Fitting a nanobody to the binding site of ClpS

The site on ClpS, the ATP-dependent Clp protease adapter protein, poses a problem of mixed chemistry. Its helices offer methionines, valines and leucines, while the neighbouring loop presents aspartates and polar backbone groups. A binder has to cover the greasy surface while replacing the hydrogen bonds that the polar groups would otherwise make with water.

The target sequence is: MSQKTVHDQDNALLLETGNTKVAPPPRYQVLLLNDDYTPMDFVIVVLQQFFAMDLKKATQVMLHVHTRGCGVCGFYTREVAESKVAQVNEFSRIHQHPLLCTMKQA

The starting nanobody is: EVQLVESGGGVVQPGGSLRLSCAASGFTLSNYFMYWYRQAAGIERELIAAILPNGILFYVDSVKGRFTISRDNSENTMYLQMNSLRAEDTGLYYCARQPEGAPLRGGSRGGASWGQGTLVTVSS

Modelled complex:
């Protein structure tokens, strides 16, 4: 967590701890993985609903999943990334699609 | 009846240009996700470019900056302008309308849009 006037909203900046430099919390990327069955339209819905993407961005990410095997949905703290992964996987199972959402440290 | 007819392929030297056409009938092309795929010998068909109803464009990295997808709604025709062609661009080029229920990994499902395609050969 960063909380000082230094512009540490960007990257790898130090947190305040008196005169000691503290690395910012690690970021995690959330990914969707390709599969043979999930409809492309469903992936667009997931990206819009859980990652706040507009139609343009959601379509681009969906096509990246299609062409590259996976697509990056966003970067979050560990706790937020875990929550996104769980929500997307549950939503996918409820709609009977094998779409898999996962995360890894960025 | 839904039909897509690809044309404009041919033999060209490296660095050359070609313009492919995809004439559509039986539906309004601008209302659908439309794709160009290519298939080199012994390789799976790969998506290379897309144009969406709202005009959003997509290109895979290997063609970005060299290929331009466009459409002419008055002619119900989609185009692929291919510049700076390379030997690895050789292959059979297909246009496609997004099949109903298209799965994420791809491959055609039930589309007549996978006719015979148009052959592009880039050779010295």
């Amino acid at each position: 967590m960063s909380q000082k006037t230094v512009h540490d909203q960007d990257n790898a900046l130090l947190l305040e701890t008196g005169n000691t430099k503290v690395a910012p919390p690690p970021r995690y990327q959330v990914l969707l993985l390709n599969d043979d069955y999930t409809p492309m339209d469903f992936v667009i819905v997931v990206l819009q609903q859980f990652f706040a993407m507009d139609l343009k961005k959601a379509t681009q990410v969906m096509l990246h999943v299609h062409t590259r095997g996976c697509g990056v949905c966003g970067f979050y703290t560990r706790e937020v990334a875990e929550s996104k992964v769980a929500q997307v996987n549950e939503f996918s199972r409820i709609h009977q699609h094998p779409l898999l959402c996962t995360m890894k440290q960025a | 009846e839904v039909q897509l007819v690809e044309s404009g392929g041919g033999v060209v030297q490296p660095g050359g240009s070609l313009r492919l056409s995809c004439a559509a009938s039986g539906f309004t092309l601008s209302n659908y996700f439309m794709y160009w795929y290519r298939q080199a010998a012994g390789i799976e068909r790969e998506l290379i470019a897309a144009i969406l109803p709202n005009g959003i464009l997509f290109y895979v990295d290997s063609v970005k900056g060299r290929f331009t997808i466009s459409r002419d709604n008055s002619e119900n025709t989609m185009y692929l302008q291919m510049n700076s062609l390379r030997a690895e661009d050789t292959g059979l080029y297909y246009c496609a309308r997004q099949p109903e229920g298209a799965p994420l990994r791809g491959g055609s499902r039930g589309g007549a849009s996978w006719g015979q395609g148009t052959l592009v050969t880039v050779s010295s």

Nothing here rests on a binding measurement; every structure and effect is predicted. Residues are numbered sequentially along each chain, not by an antibody scheme.

At the outset, the nanobody's CDR3 sets Leu104 among target Asn34, Val43, Met62 and Val65, and pairs Arg105 with target Asp36. Its CDR2 lies along a target helix, and its framework reaches target His66, Thr67 and Arg68. Each design is made from, and compared with, the best one so far, called the parent sequence.

The first design changes glutamine 98 to histidine in CDR3, and the model finds it far less likely to bind. The glutamine only grazes target Met40 and Asp41, yet with histidine the nanobody has no reliable placement. Such faint contacts do not explain so large a loss.

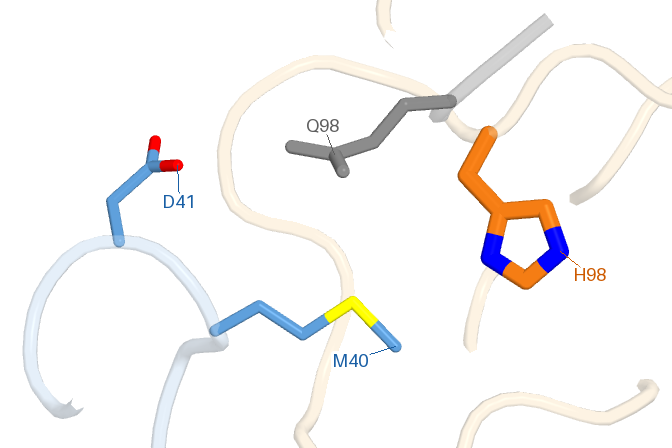
Glutamine 98 to histidine, with the old side chain in gray, the new one in orange and target Met40 and Asp41 in blue. In every panel, a dashed line is a polar contact in that particular model; the description keeps to bonds found in a majority of the models.

Changing glutamine 98 to leucine leaves the predicted chance of binding about the same. Leucine rests against target Met40, a reasonable pairing of two nonpolar side chains, but it brings no evident gain and is not kept.

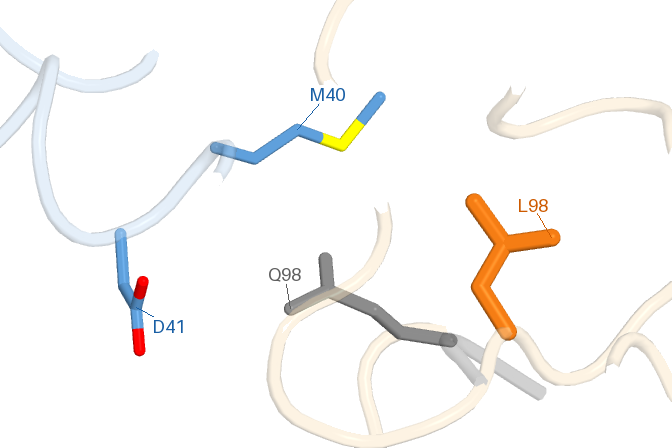
Glutamine 98 to leucine, beside target Met40 and Asp41.

The next design combines asparagine 54 to aspartate, phenylalanine 58 to tyrosine, glutamine 98 to leucine and leucine 104 to phenylalanine. By the model it is far less likely to bind, and no dependable complex emerges. A rigid ring may fit poorly where binder Leu104 meets target Val43, Met62 and Val65, but the two CDR2 mutations could also contribute.

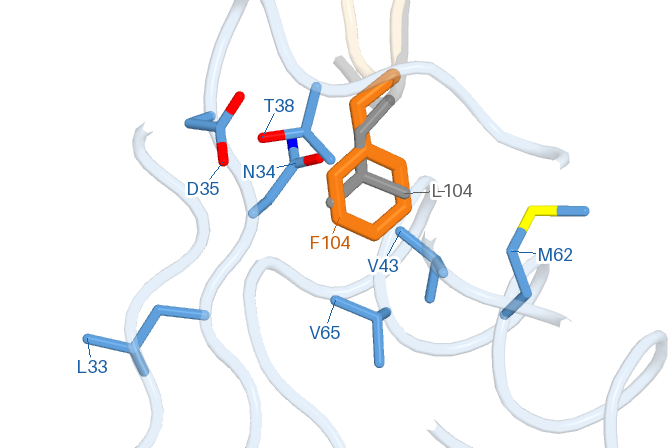
Leucine 104 to phenylalanine, among target Asn34, Thr38, Val43, Met62 and Val65.

With arginine 105 to tyrosine alone, predicted binding becomes far less likely. The arginine lies against target Asn34 and forms a salt bridge with Asp36, while its backbone bonds to target Asn34, Asp35 and His66. The variant cannot be placed with confidence, which suggests that a bulky, neutral ring suits this acidic loop poorly.

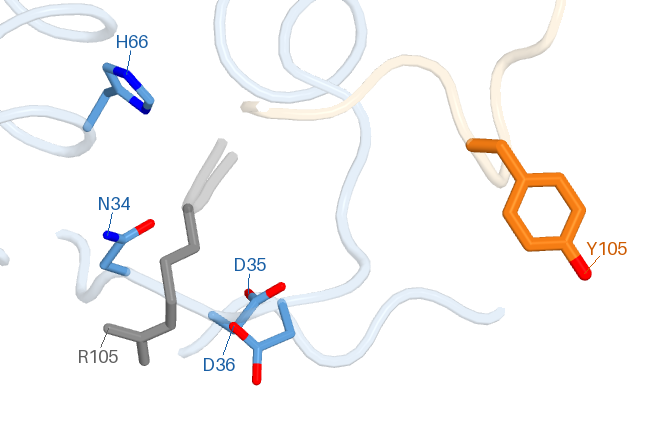
Arginine 105 to tyrosine, laid onto the parent's pose near target Asn34, Asp35, Asp36 and His66.

Tyrosine 35 to arginine, leucine 57 to lysine, leucine 104 to arginine and arginine 109 to leucine together give a design that the model considers much less likely to bind. It has no settled pose. Binder positions 35, 57 and 109 only skim the target in the parent, so the natural suspect is the charge at 104, in largely nonpolar surroundings, though it is not tested separately.

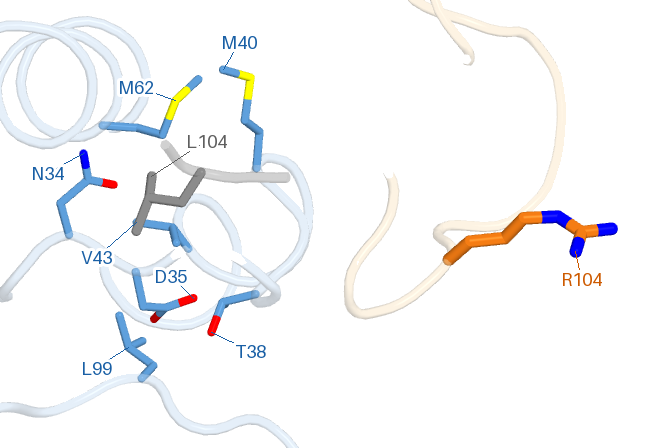
Leucine 104 to arginine, overlaid on the parent's pose with target Asn34, Asp35, Met40, Val43 and Met62.

Another design makes phenylalanine 58 to leucine, glutamine 98 to valine, alanine 102 to histidine and leucine 104 to tyrosine. Its computed likelihood of binding falls steeply, and its placement is uncertain. In the parent, binder Ala102 and Leu104 bond backbone to backbone with target Met40 and Thr38, respectively. Larger side chains might disturb that close approach, while binder position 58 also loses the ring that covers target Leu63, His64 and Thr67.

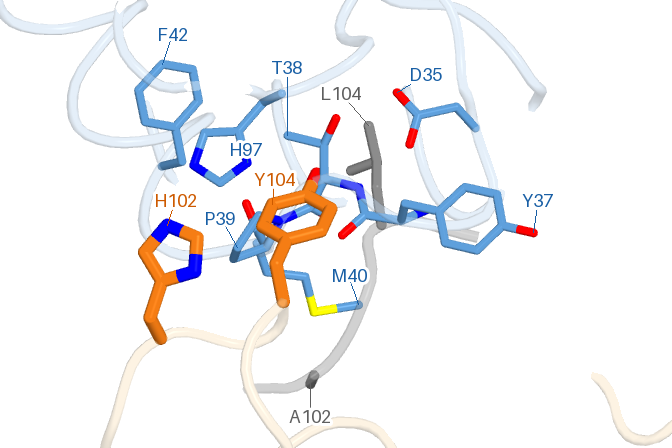
Leucine 104 to tyrosine and alanine 102 to histidine, laid onto the parent's pose by target Asp35, Tyr37, Thr38, Pro39 and Met40.

Pairing arginine 105 to serine with glycine 106 to alanine makes binding far less likely in the model, which finds no convincing arrangement. Serine cannot keep the salt bridge to target Asp36, and alanine restricts the backbone where the glycine brushes target His66. Either change, or their combination, could be responsible.

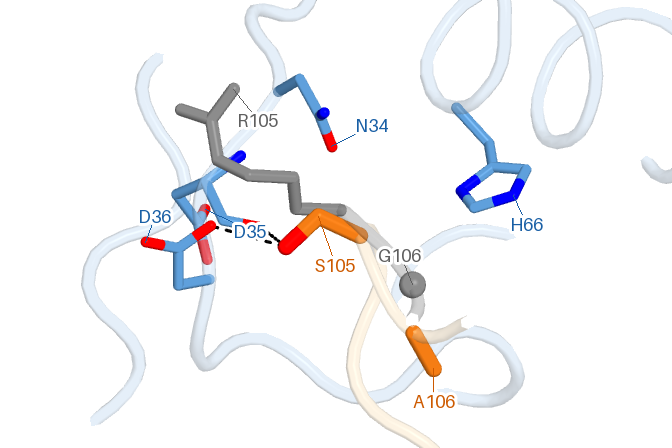
Arginine 105 to serine and glycine 106 to alanine, with target Asn34, Asp35, Asp36 and His66.

Pairing arginine 105 to serine with phenylalanine 33 to aspartate makes binding more likely in the model. Binder Ser105 keeps the backbone bonds to target Asn34 and Asp35, and its hydroxyl bonds to target Asp36 and the Asp35 backbone, so a small polar residue can stand in for the salt bridge. In CDR1, Phe33 leans on target Ile44, whereas Asp33 has no lasting contact. Binder Ile56 gains target Leu55 and Thr59 as some framework packing is lost. Neither mutation can be credited alone, and both enter the parent sequence.

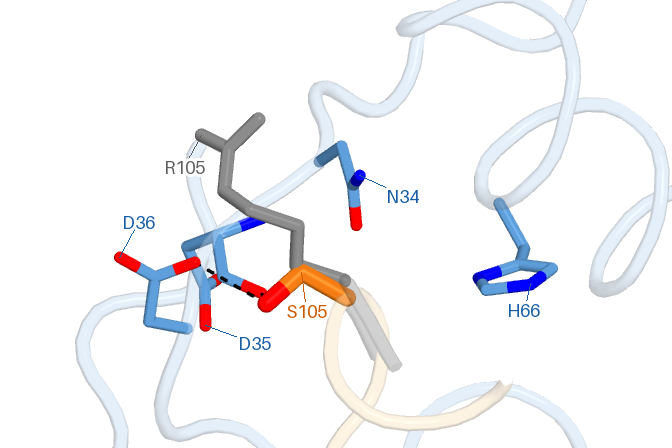
Arginine 105 to serine, with target Asn34, Asp35, Asp36 and His66.

On this background come phenylalanine 58 to tyrosine, glutamate 100 to tyrosine, proline 103 to glycine and serine 105 to arginine. The result is predicted to be far less likely to bind, and lacks a trustworthy pose. Binder Glu100 has no stable contact to lose, but Pro103 rests on target Tyr37. Glycine would remove that packing and may loosen CDR3, although the four effects cannot be separated.

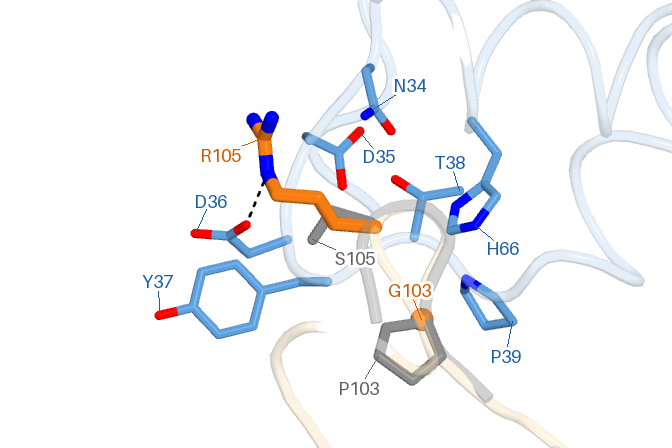
Serine 105 to arginine and proline 103 to glycine, along target Asn34 to Pro39 and His66.

Taken by itself, phenylalanine 58 to tyrosine is more likely to bind, by the model, and is carried forward. The CDR2 ring still lies on target Gln60, Leu63 and His64, though no longer on Thr67. Binder Tyr35 now meets target Leu63, and binder Leu47 regains target His66. A ring with a hydroxyl plausibly suits this partly polar helix face.

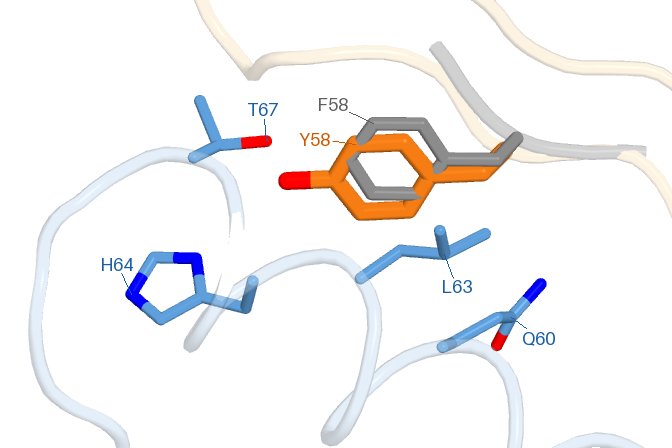
Phenylalanine 58 to tyrosine, against target Gln60, Leu63, His64 and Thr67.

A run of CDR3 then changes at once: alanine 102 to tryptophan, proline 103 to serine, leucine 104 to histidine and serine 105 to asparagine. The model rates binding far less likely and cannot settle on a complex. This stretch supplies both the leucine in the nonpolar pocket and the backbone bonds to the target loop, and the new side chains probably disturb both.

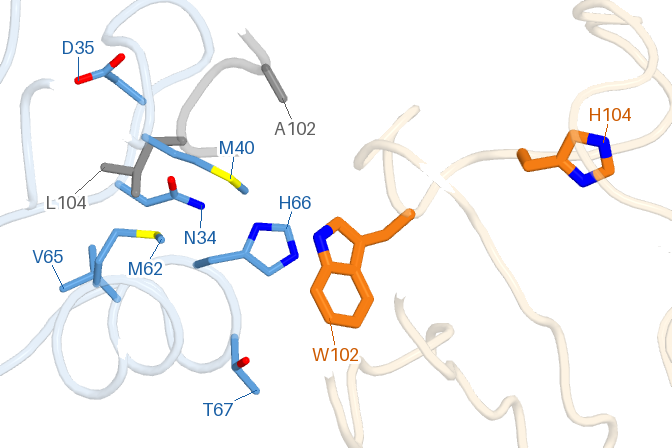
Leucine 104 to histidine and alanine 102 to tryptophan, overlaid on the parent's pose with target Asn34, Met40, Met62, Val65 and His66.

With leucine 52 to arginine and glycine 106 to arginine, the nanobody is much less likely to bind, according to the model. Both original residues make only glancing contact. Binder Arg52 forms a salt bridge with target Asp41 and touches Thr59, while binder Arg106 lies against target His66 and Arg68. Framework Tyr37 and Leu47 lose target His66, although other binder residues pick it up. That rearrangement, or a positive charge beside target Arg68, may outweigh the added contacts.

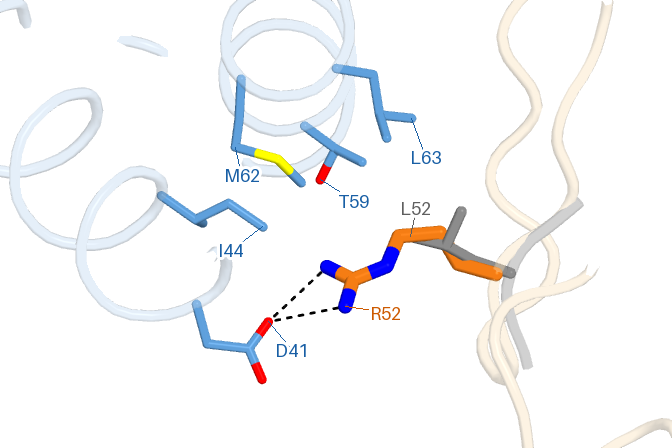
Leucine 52 to arginine, with target Asp41, Ile44, Thr59, Met62 and Leu63.

Leucine 52 to histidine on its own lowers the predicted likelihood of binding. The histidine sits more firmly on target Thr59 than leucine does, but binder Leu47 loses target His66. Perhaps the polar ring gives up water without finding a hydrogen bond partner on the target.

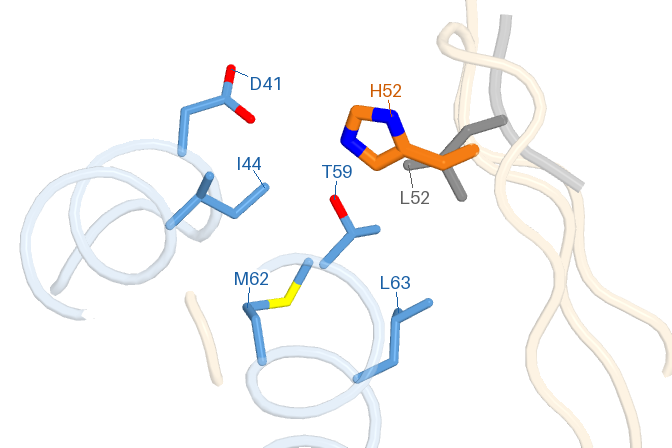
Leucine 52 to histidine, with target Asp41, Ile44, Thr59, Met62 and Leu63.

The next design carries tyrosine 35 to glutamine, leucine 52 to glutamine, glycine 106 to threonine and glycine 107 to serine, and is computed to be far less likely to bind. No reliable pose remains. The binder loses the ring that touches target Leu63 and adds side chains where two glycines pass target His66. Crowding or stiffening there is possible, but unproven.

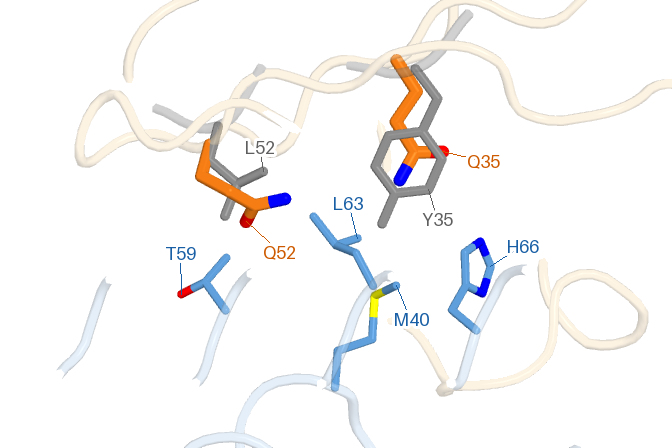
Tyrosine 35 to glutamine and leucine 52 to glutamine, near target Met40, Thr59, Leu63 and His66.

Tyrosine 35 to threonine, leucine 52 to histidine, glutamine 98 to leucine and serine 105 to arginine together give a design that the model finds more likely to bind. All four join the parent sequence. Binder His52 now hydrogen bonds to target Asp41 and contacts Ile44 and Thr59. Binder Leu98 covers target Met40 and His66, where glutamine has no steady hold, and binder Arg105 restores the salt bridge to target Asp36. Binder Thr35 leaves target Leu63, which binder Ala50 takes up, and CDR2 gains contacts with target Thr59 and Gln60 as the framework releases target His66.

On earlier parents, His52 alone is unfavourable and Leu98 alone is neutral, so context appears to matter. The smaller residue at binder position 35 may give them room, but no design isolates that effect.

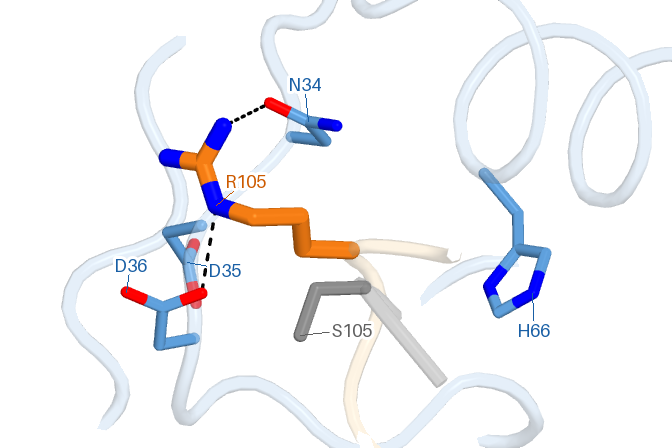
Serine 105 to arginine, with target Asn34, Asp35, Asp36 and His66.

Asparagine 54 to aspartate with leucine 104 to phenylalanine leaves the nanobody far less likely to bind in the model, with no well-defined pose. Binder Asn54 now touches target Leu55 and bonds to Thr59, so a charge there may be costly. The ring at binder position 104 may also crowd target Val43 and Val65. These two mutations only ever appear together, so the blame cannot be divided.

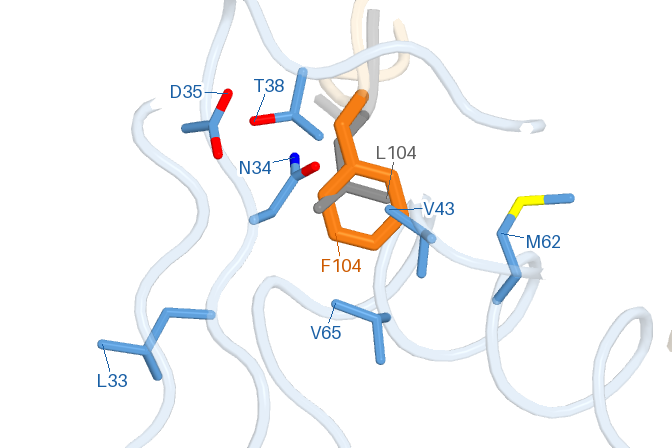
Leucine 104 to phenylalanine, among target Leu33, Asn34, Thr38, Val43, Met62 and Val65.

Changing proline 103 to phenylalanine sharply reduces the predicted chance of binding. The proline contacts target Asp36, and its backbone bonds to target His66. Phenylalanine spreads over target Asp36, Tyr37 and Thr38 but lacks that bond. The loop shape that proline imposes may be worth more than the extra covered surface.

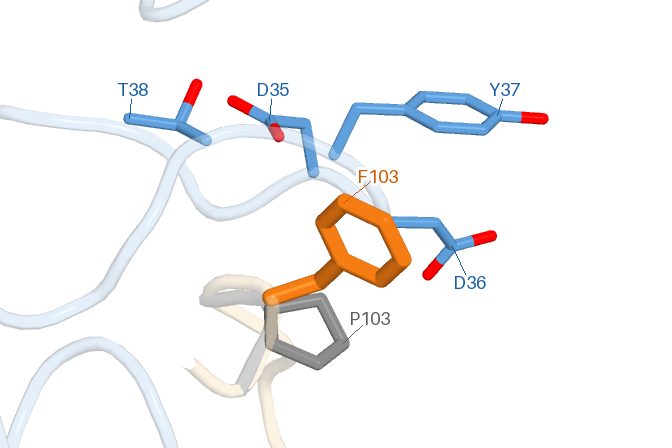
Proline 103 to phenylalanine, beside target Asp35, Asp36, Tyr37 and Thr38.

The best design overall carries Asp33, Thr35, His52, Tyr58 and Leu98, with position 105 back at arginine. By the model it is far more likely to bind than the starting nanobody, and its interface is predicted with confidence.

Its sequence is: EVQLVESGGGVVQPGGSLRLSCAASGFTLSNYDMTWYRQAAGIERELIAAIHPNGILYYVDSVKGRFTISRDNSENTMYLQMNSLRAEDTGLYYCARLPEGAPLRGGSRGGASWGQGTLVTVSS

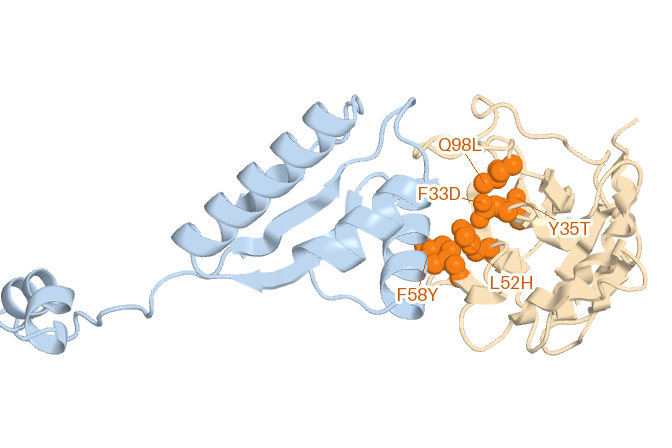
The whole final complex, with the target in pale blue, the binder in pale orange and the side chains that differ from the start as orange spheres.

The predictions favour a binder whose residues 102 to 106 make backbone hydrogen bonds to target Asp35, Thr38, Met40 and His66. Within that stretch they favour proline at 103 and leucine at 104, against target Val43 and Val65. Every design that replaces this leucine fares far worse, though always with other mutations present. Binder position 105 suits a partner for target Asp36, either arginine or, in a suitable background, serine.

Around this core, the model prefers tyrosine at binder position 58, on target Leu63 and His64. It also favours, as a set, histidine at 52 facing target Asp41, leucine at 98 over target Met40 and the smaller threonine at 35, with arginine at 105. The predictions argue against histidine at 98, phenylalanine at 103 and tyrosine at 105, and, less directly, against rings or charge at 104 and larger residues at 102 and 106. Added contacts, even a salt bridge, do not by themselves make predicted binding more likely.